# Editing an antibody Fv against Clostridium sigma-D factor

The target was the RNA polymerase sigma-D factor from Clostridium, possibly a single domain of the protein. The site lay mostly on helices, with one short loop, and mixed hydrophobic, acidic and basic side chains. All structures and outcomes below come from computational prediction, and real binding may differ.

Target sequence: MTLKEKDKLKEEVVKKYIPLVKYIASRVIIGKTKYVEYEDLVGYGMVGLMDALEKFDESKGMKFSSYASIRIKGSMIDELRKNSPISKGAMDKLNK

Starting Fv: VH: DVQLQESGPGLVKPSQSLSLTCTVTGYSITRVLFLNWIRQFPGNKLEWMGYIFKYGLTFYNPSLKSRISITRDTSKNQFFLQLNSVTTEDTATYYCAIKIGIKHYWGQGTLVTVSA VL: DIVLTQSPTIMSVSPGEKVTLTCSASSSLKHSRIYWYQQKPGSSPKVWIYSTSNLASGVPARFSGSGSGTSYSLTISSMEAEDAASYFCLQPNFEYTTFGGGTKLELK

The predicted pose of the binder on its target:
């Protein structure tokens, strides 16, 4: 399998999971619209999804969608923390 | 300060390819999620053409999908538009645009005329 | 895909009058919010209102944005000469961004 074919397969898998990323973003954005745009959260979540694809270990018995959900949300929260005037503690409250 | 500048030929013949460069200064494009191309037709209508997402994934307007390619060169802090098989209907002012947080940055725009 | 309709295409308003520009979406925009751009002749568009109701930096307080579902508006409480420009709504989407057709606001 060439690098080009491998990249195209990744692209197909990533695009399949866009709806999951959008759903997680819709939950994370609540109460934060002055600090972050929804589409930026989707973008941050897509970064988390791409990282999940590279690091997923099926031998641990977790479904990819469950693993990816954790990585997607974590990536969104990490980027919010970098760009928010709100303290880490306050941000953690908003994300519950 | 962050600035974007479009460059490329202002005149392209029908059936040829349109190629433009966006040069970004004041900010690394590796830190930007979405590197956009937008065009504005005579009569002022705006059309989003597409973007290249961080790590190279691309999303295009379906009306252009078979003809458009967006690429980038992070070492030059540039990104590029190629539009193939142009017609006179592709005559427009072409803009590149990015977002950094809630701030939106657009280039000045470059007029591309498609004419025989 | 979502279609954004702005009407009227041209609006003429006297100084001091209230202005309301509308943007209608073909389907509800629950998670993506409307943005408004202002464009003057010879310049690129500038973000004016983001996420439906937030004014961009430097935008005068006489501007406001509102709306939900399929109906959105940009309001100027009292028209000033400098407000004459074209105004575009847009709906960003991760996979596809849509622009409204624009309203040209003229001083009467």

Binder residues carry the prefix H: (heavy chain) or L: (light chain), and target residues have none. Numbering is sequential along each chain rather than by an antibody scheme. Each variant was made from, and compared with, the parent sequence, meaning the best design up to that point.

## Variant 1: H:L33G/H:F53M/L:E95L

H:L33 in CDR-H1 packed against D40, G43 and Y44, and H:F53 in CDR-H2 against G43 and M46. L:E95 in CDR-L3 touched I18 and formed a salt bridge with K22. The combination was expected to hurt and was dropped.

The pose shifted. H:M53 lay on G43 and V47, but H:G33 and L:L95 had no stable contact. Glycine cannot cover the helix surface as leucine did, which may have contributed, although no edit was isolated.

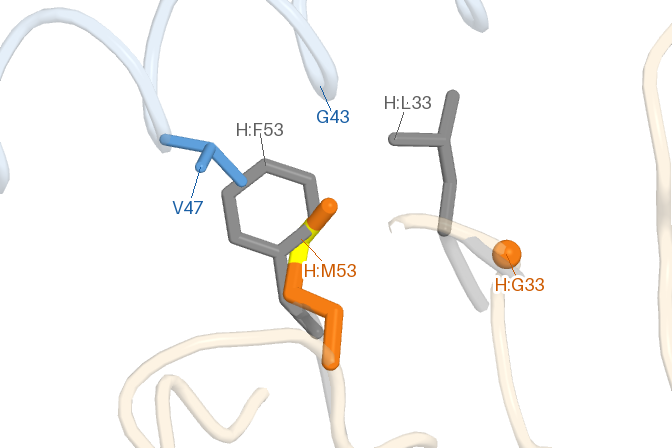
H:F53M and H:L33G near G43 and V47, with the old binder overlaid on the new pose, old side chains in gray, new ones in orange and target residues in blue. The close-ups each come from a single predicted structure, whose polar contacts are dashed; the text counts only contacts that most of the models share.

## Variant 2: L:F94A

L:F94 in CDR-L3 rested on I18, V42, G43 and M46, and its backbone hydrogen-bonded to E39. Alanine was expected to make little difference, and the parent sequence stayed.

L:A94 reached only V42, while H:F34 picked up G43 and H:F59 picked up M46. These neighbours may have compensated for the missing ring.

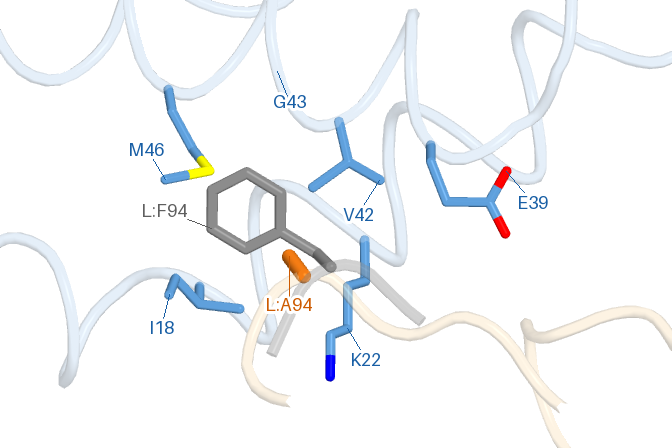
L:F94A with I18, K22, E39, V42, G43 and M46.

## Variant 3: H:I102L

H:I102 in CDR-H3 only grazed K34, Y35 and E37 in the target loop. Leucine was expected to help, and this variant became the parent sequence.

H:L102 packed against Y35 and V36, and L:N54 gained a hydrogen bond to the T33 backbone. Leucine branches farther from the backbone than isoleucine, which probably let the same hydrophobic bulk fit the loop more closely.

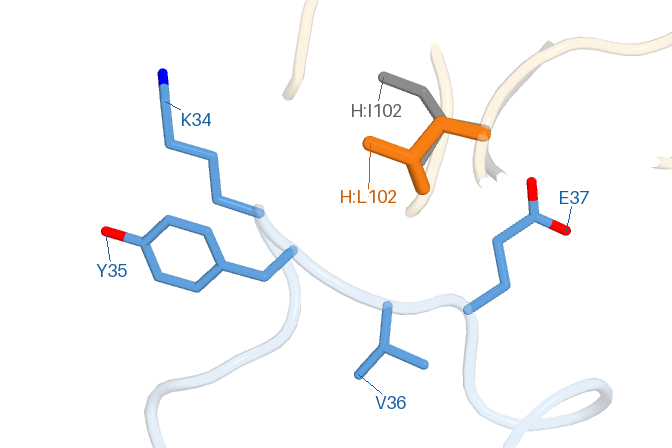
H:I102L beside K34, Y35, V36 and E37.

## Variant 4: H:Y55L/H:K99R/H:G101R

H:Y55 in CDR-H2 covered V47 and M50. In CDR-H3, H:K99 formed salt bridges with E37 and D40, which H:G101 scarcely reached. Together the edits were expected to help, and all were carried forward.

H:L55 kept the same hydrophobic partners, and H:R99 the same salt bridges. H:R101 packed against N83 and hydrogen-bonded to it. Added reach and positive charge near an acidic patch plausibly suited the site, but the gain could not be assigned to one edit.

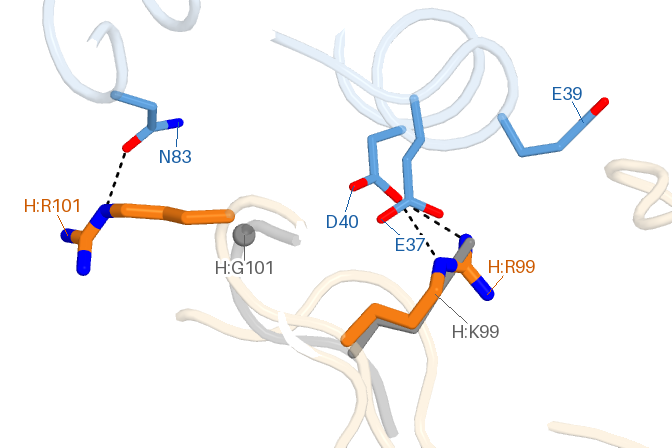
H:K99R and H:G101R with E37, E39, D40 and N83.

## Variant 5: H:R31N/L:H31I/L:Y50S

H:R31 in CDR-H1 had no stable contact, and L:H31 in CDR-L1 lay against S26 and Y38. The framework residue L:Y50 packed against K34 and hydrogen-bonded to its backbone. The set was expected neither to help nor to hurt and was not kept.

L:I31 took over the histidine's packing, while H:N31 and L:S50 stayed clear of the target. L:N54 also let go of K34, suggesting that contact with this lysine was dispensable.

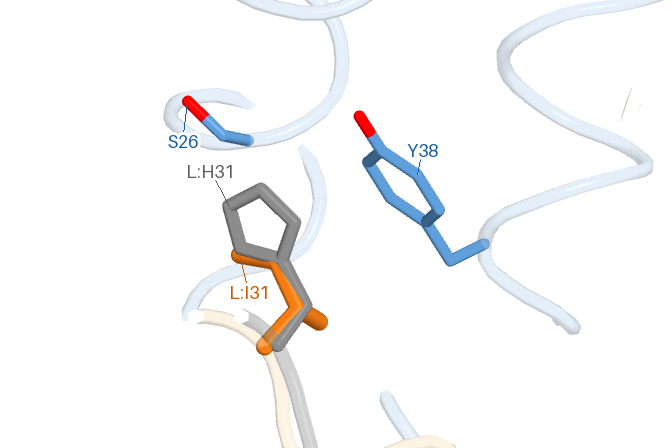
L:H31I next to S26 and Y38.

## Variant 6: H:R31N/L:S32D/L:Y50S

Neither H:R31 nor L:S32 in CDR-L1 held a steady contact in the parent sequence, whereas L:Y50 engaged K34. No appreciable effect was expected, so the parent sequence was retained.

None of the new side chains settled on the target. The K34 contacts again disappeared at no evident cost, and L:D32 found no partner for its charge in this background.

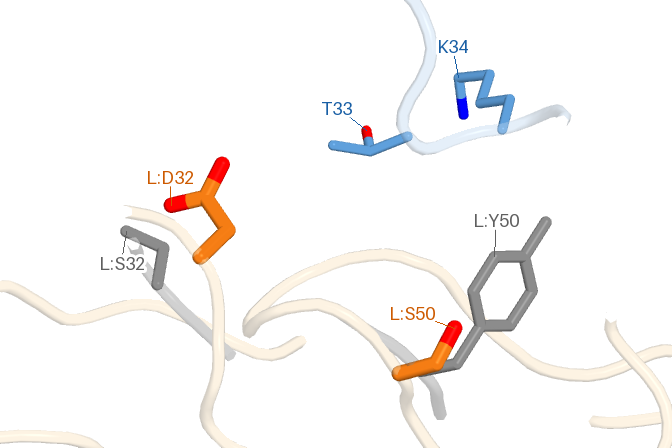
L:Y50S and L:S32D, shown with T33 and K34.

## Variant 7: H:L102Y/L:P92L/L:F94W

H:L102 packed against Y35, V36 and E37. In CDR-L3, L:P92 touched E39, while L:F94 covered I18, V42 and M46 and bonded to E39 through its backbone. Enlarging these residues was expected to hurt, and the variant was discarded.

H:Y102 hydrogen-bonded to the backbone of T33 and V36, L:L92 stayed on E39, and L:W94 extended to V14 and G43. However, the backbone bond to E39 was lost, as were the packing of H:H104 on E37 and the hold of L:Y50 on K34. The added bulk may have displaced neighbouring residues.

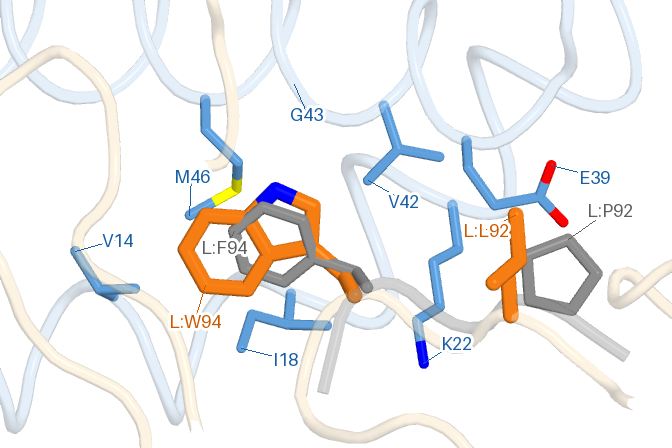
L:F94W and L:P92L with V14, I18, K22, E39, V42, G43 and M46.

## Variant 8: H:F34Y/H:L57H/L:Y50E

H:F34 in CDR-H1 lay against E39, H:L57 in CDR-H2 against V14, and L:Y50 against K34. These edits were expected to hurt and were not adopted.

H:Y34 added hydrogen bonds to the backbone of E39 and G43, but H:H57 and L:E50 made no lasting contact. E37 lost its salt bridge with H:R99 and its contacts with H:H104, and engaged the light chain instead. A new negative charge near this acidic stretch was one possible cause.

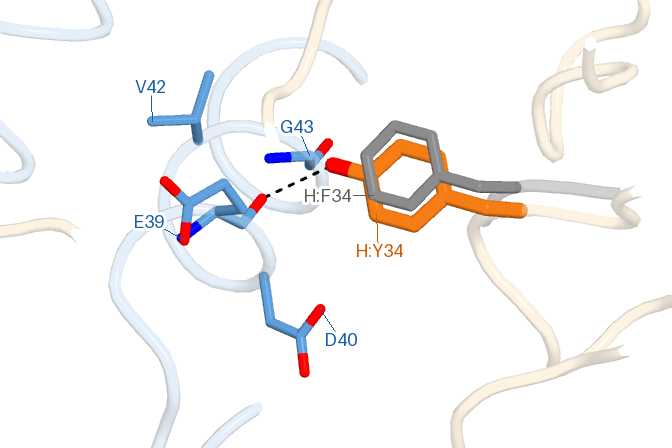
H:F34Y with E39, D40, V42 and G43.

## Variant 9: H:L33I/H:L102Y/L:R33Y

H:L33 covered D40, G43 and Y44, and H:L102 covered Y35, V36 and E37. L:R33 in CDR-L1 only brushed Y38. The parent sequence was kept because the combination was expected to hurt.

L:Y33 gained packing on I29, T33 and Y38, but H:I33 no longer reached G43. H:Y102 moved toward K34 and Y35, bonding to their backbone and leaving V36 and E37. Both variants containing this tyrosine fared worse, hinting that leucine fitted the loop better, though other edits were present each time.

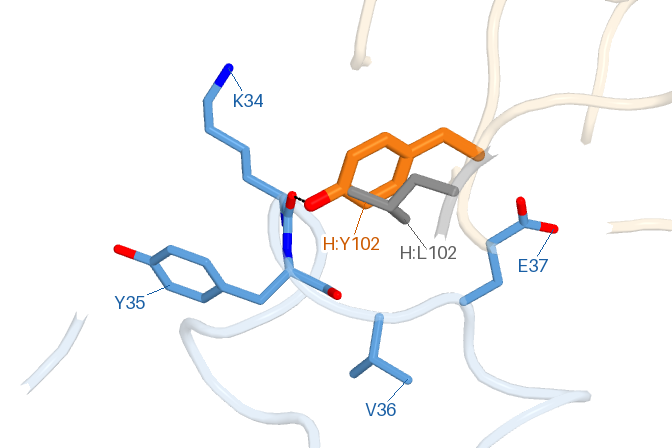
H:L102Y beside K34, Y35, V36 and E37.

## Variant 10: H:H104E/L:P92A/L:F94L

H:H104 in CDR-H3 packed against and hydrogen-bonded to E37. L:P92 touched E39, and L:F94 covered I18, V42 and M46, with a backbone bond to E39. The expected effect was about neutral, and the edits were left behind.

L:A92 and L:L94 preserved the packing, though not the backbone bond. H:E104 lost E37, as like charges would suggest. New packing by H:R99 on E37 and by H:F59 on I18 and M46 may have offset the losses.

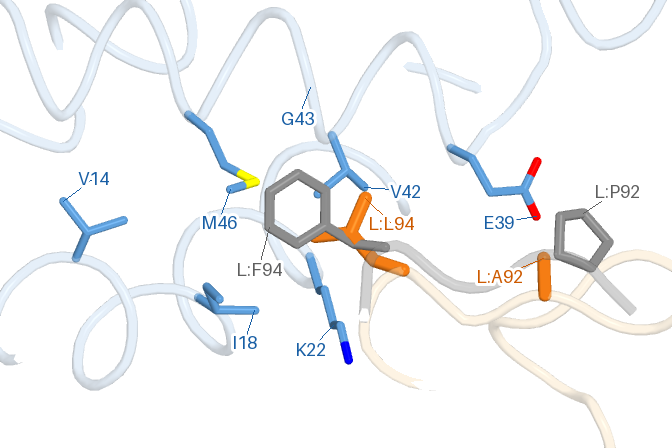
L:F94L and L:P92A with V14, I18, K22, E39, V42, G43 and M46.

## Variant 11: H:L33E/H:L55Y/L:R33K

H:L33 sat on D40, G43 and Y44, H:L55 sat on V47 and M50, and L:R33 lightly touched Y38. This set was expected to hurt and was not carried forward.

The restored H:Y55 kept its partners, but H:E33 barely reached Y44 and L:K33 had no stable contact. The pose shifted, and H:L102 came away from Y35 and V36. A carboxylate in place of leucine beside D40 was a likely source of repulsion.

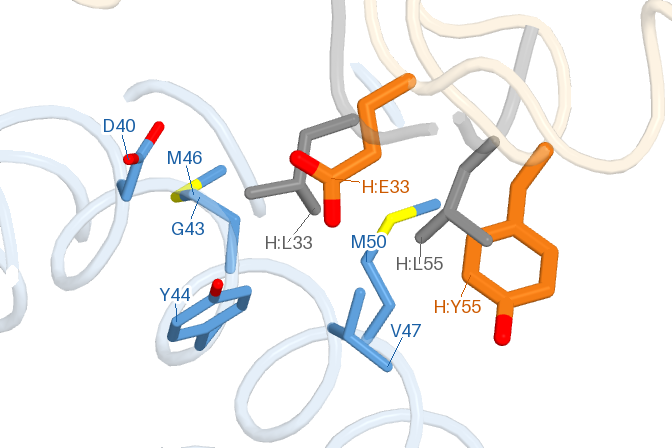
H:L33E and H:L55Y with D40, G43, Y44, M46, V47 and M50.

## Variant 12: L:Y35F

L:Y35 in CDR-L1 packed against E37 and hydrogen-bonded to it. Removing its hydroxyl was expected to matter little, and the parent sequence stood.

L:F35 kept the packing without the bond. That bond probably added little, perhaps because H:R99 and H:H104 already supplied E37 with polar partners.

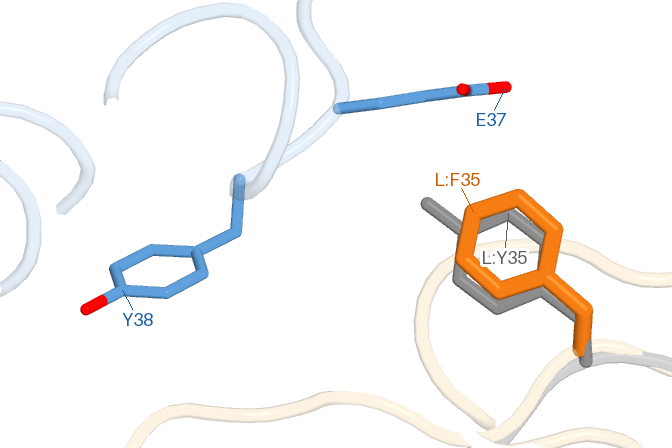
L:Y35F near E37 and Y38.

## Variant 13: L:S32D/L:Y35P/L:E95L

L:S32 had no stable contact, L:Y35 engaged E37, and L:E95 touched I18 and paired with K22. The edits were jointly expected to help, giving a new parent sequence.

L:D32 packed against K22 and Y38, forming a salt bridge with the former and a hydrogen bond with the latter. L:L95 lay on K15 and I18, while L:P35 only grazed E39. In the heavy chain, H:F34 moved from E39 to G43 and M46, H:F53 gained V47, and H:R101 lost its packing on N83.

The acidic partner of K22 had thus moved to CDR-L1, leaving a hydrophobic side chain beside I18. L:S32D and L:E95L had each appeared earlier in variants that brought no benefit, so they may have depended on each other or on the proline.

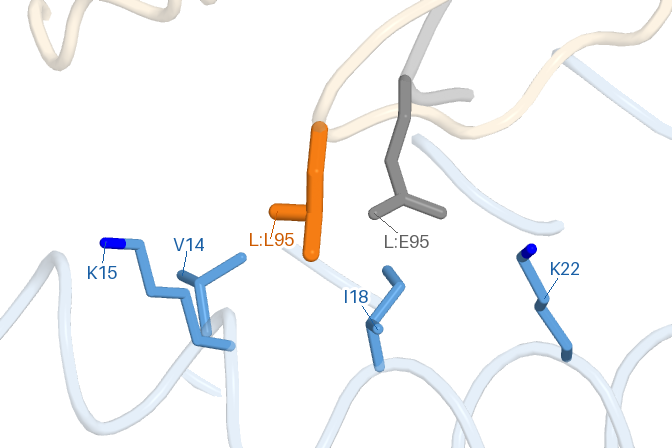
L:E95L with V14, K15, I18 and K22.

## Variant 14: H:L33H/H:L57W/H:H104D

H:L33 packed against D40, G43 and Y44, H:L57 now touched K10, and H:H104 bonded to E37. The combination was expected to hurt severely and was rejected.

H:W57 reached K10 and M50 and hydrogen-bonded to E54. However, H:H33 slid to Y44 and V47, H:D104 lost E37, and L:D32 lost Y38. An acid at H:104 had been tolerated in variant 10, so the altered packing at H:33 or the bulk at H:57 may have mattered more than that charge.

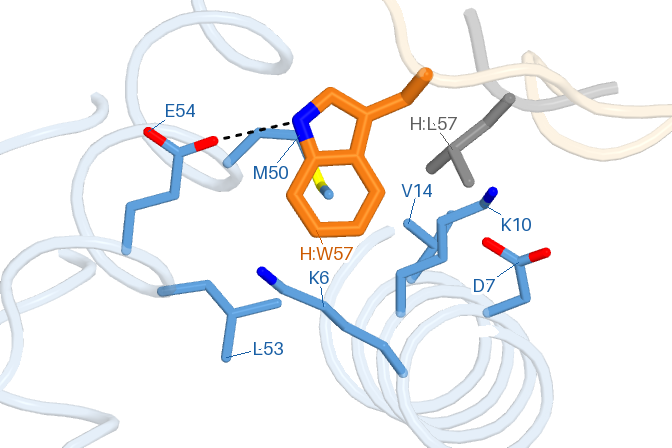
H:L57W with K6, D7, K10, V14, M50, L53 and E54.

## Variant 15: L:P92K

L:P92 packed against E39. Lysine was expected to leave binding much the same and was not retained.

L:K92 kept the packing and added a salt bridge with E39, while L:R33 lost I29. The cost of desolvating and ordering a lysine may have cancelled the benefit of the ion pair.

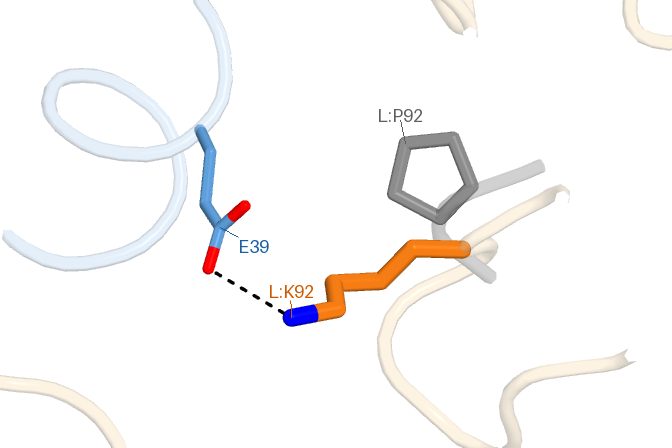
L:P92K beside E39.

## Variant 16: H:F53L/H:R101W/L:N54S

H:F53 covered G43, M46 and V47, whereas H:R101 only skimmed E37, D40 and N83. L:N54 in CDR-L2 packed against and hydrogen-bonded to T33. These edits were expected to hurt badly, leaving the parent sequence in place.

H:W101 spread over V36, L80, N83, S84 and P85 and bonded to the N83 backbone. Yet H:L53 retained only M46, and both L:S54 and L:Y50 lost T33. The new surface apparently could not make up for thinner helix packing, the released loop or the lost positive charge, whose effects were not separated.

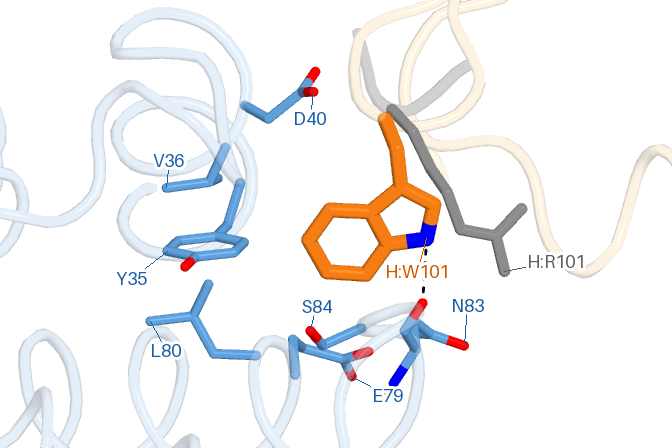
H:R101W with Y35, V36, D40, E79, L80, N83 and S84.

## Variant 17: L:Y50Q

L:Y50 now hydrogen-bonded to the T33 backbone and packed against E37. No clear change was expected from glutamine, and the tyrosine stayed.

L:Q50 packed against E37 and bonded to it, while L:N54 switched to the T33 backbone. This looked like an even exchange of polar contacts.

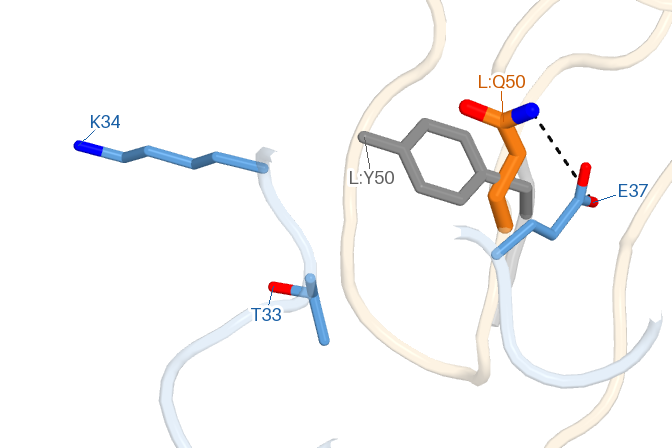
L:Y50Q with T33, K34 and E37.

## Variant 18: H:F59M

H:F59 in CDR-H2 rested on E11 and V14. Methionine was expected to perform about equally, so the parent sequence was unchanged.

H:M59 kept both partners, suggesting that hydrophobic bulk served as well as a ring. H:L57 gained E11 and V14, and H:K65 formed a salt bridge with E11, without evident benefit.

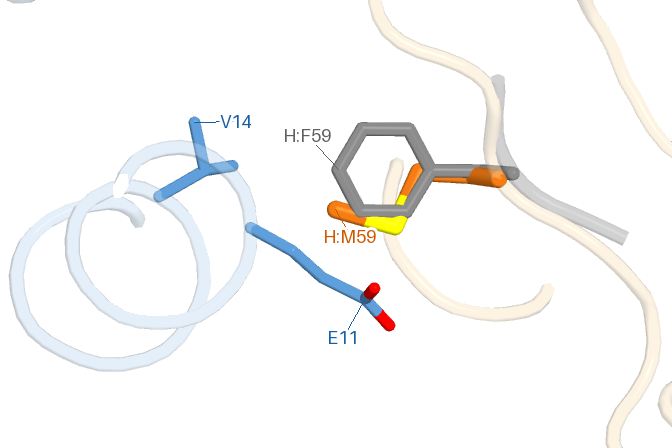
H:F59M next to E11 and V14.

## The final design

Variant 13 was the best overall, carrying H:Y55L/H:K99R/H:G101R/H:I102L/L:S32D/L:Y35P/L:E95L. It was predicted to be far better than the starting design, and its interface was modelled with confidence.

Final Fv: VH: DVQLQESGPGLVKPSQSLSLTCTVTGYSITRVLFLNWIRQFPGNKLEWMGYIFKLGLTFYNPSLKSRISITRDTSKNQFFLQLNSVTTEDTATYYCAIRIRLKHYWGQGTLVTVSA VL: DIVLTQSPTIMSVSPGEKVTLTCSASSSLKHDRIPWYQQKPGSSPKVWIYSTSNLASGVPARFSGSGSGTSYSLTISSMEAEDAASYFCLQPNFLYTTFGGGTKLELK

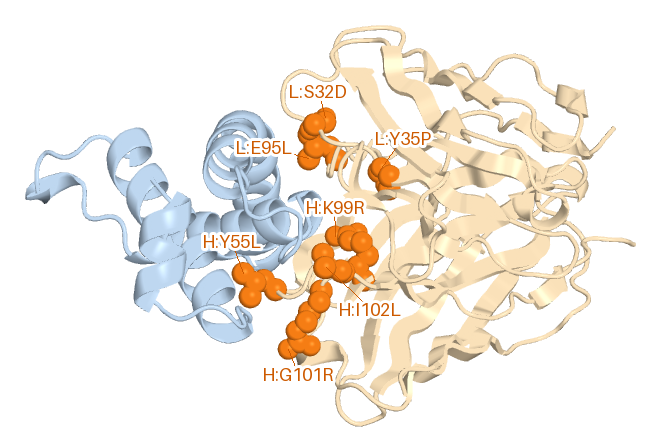
The final complex, with the target in pale blue, the binder in pale orange and side chains that differ from the start as orange spheres.

## What the predictions favor at this target

The predictions favored hydrophobic cover of the helix from D40 to M50, provided by H:L33, H:F34, H:F53 and H:L55. Every variant that replaced H:L33 or H:F53 was expected to hurt, although always alongside other edits. On the target loop, leucine at H:102 against Y35, V36 and E37 was the only edit expected to help on its own.

Around E37, E39 and D40, the favored design placed basic or hydrogen-bonding side chains, notably H:R99 and H:H104, with H:R101 nearby. Toward K22 and Y38 it presented an acid, L:D32, accompanied by L:P35 and by hydrophobic L:F94 and L:L95 over I18. L:Y50 and L:N54 supplied hydrogen bonds to T33.

Some latitude was predicted at L:31, L:35, L:50, L:92, L:94 and H:59. The predictions argued against glycine or polar residues at H:33 and, less directly, against larger aromatics at H:57, H:101, H:102 and L:94. Extra contacts were a poor guide by themselves, as added salt bridges brought no expected gain in variants 15 and 18, and bulky side chains often arrived with losses elsewhere in the interface.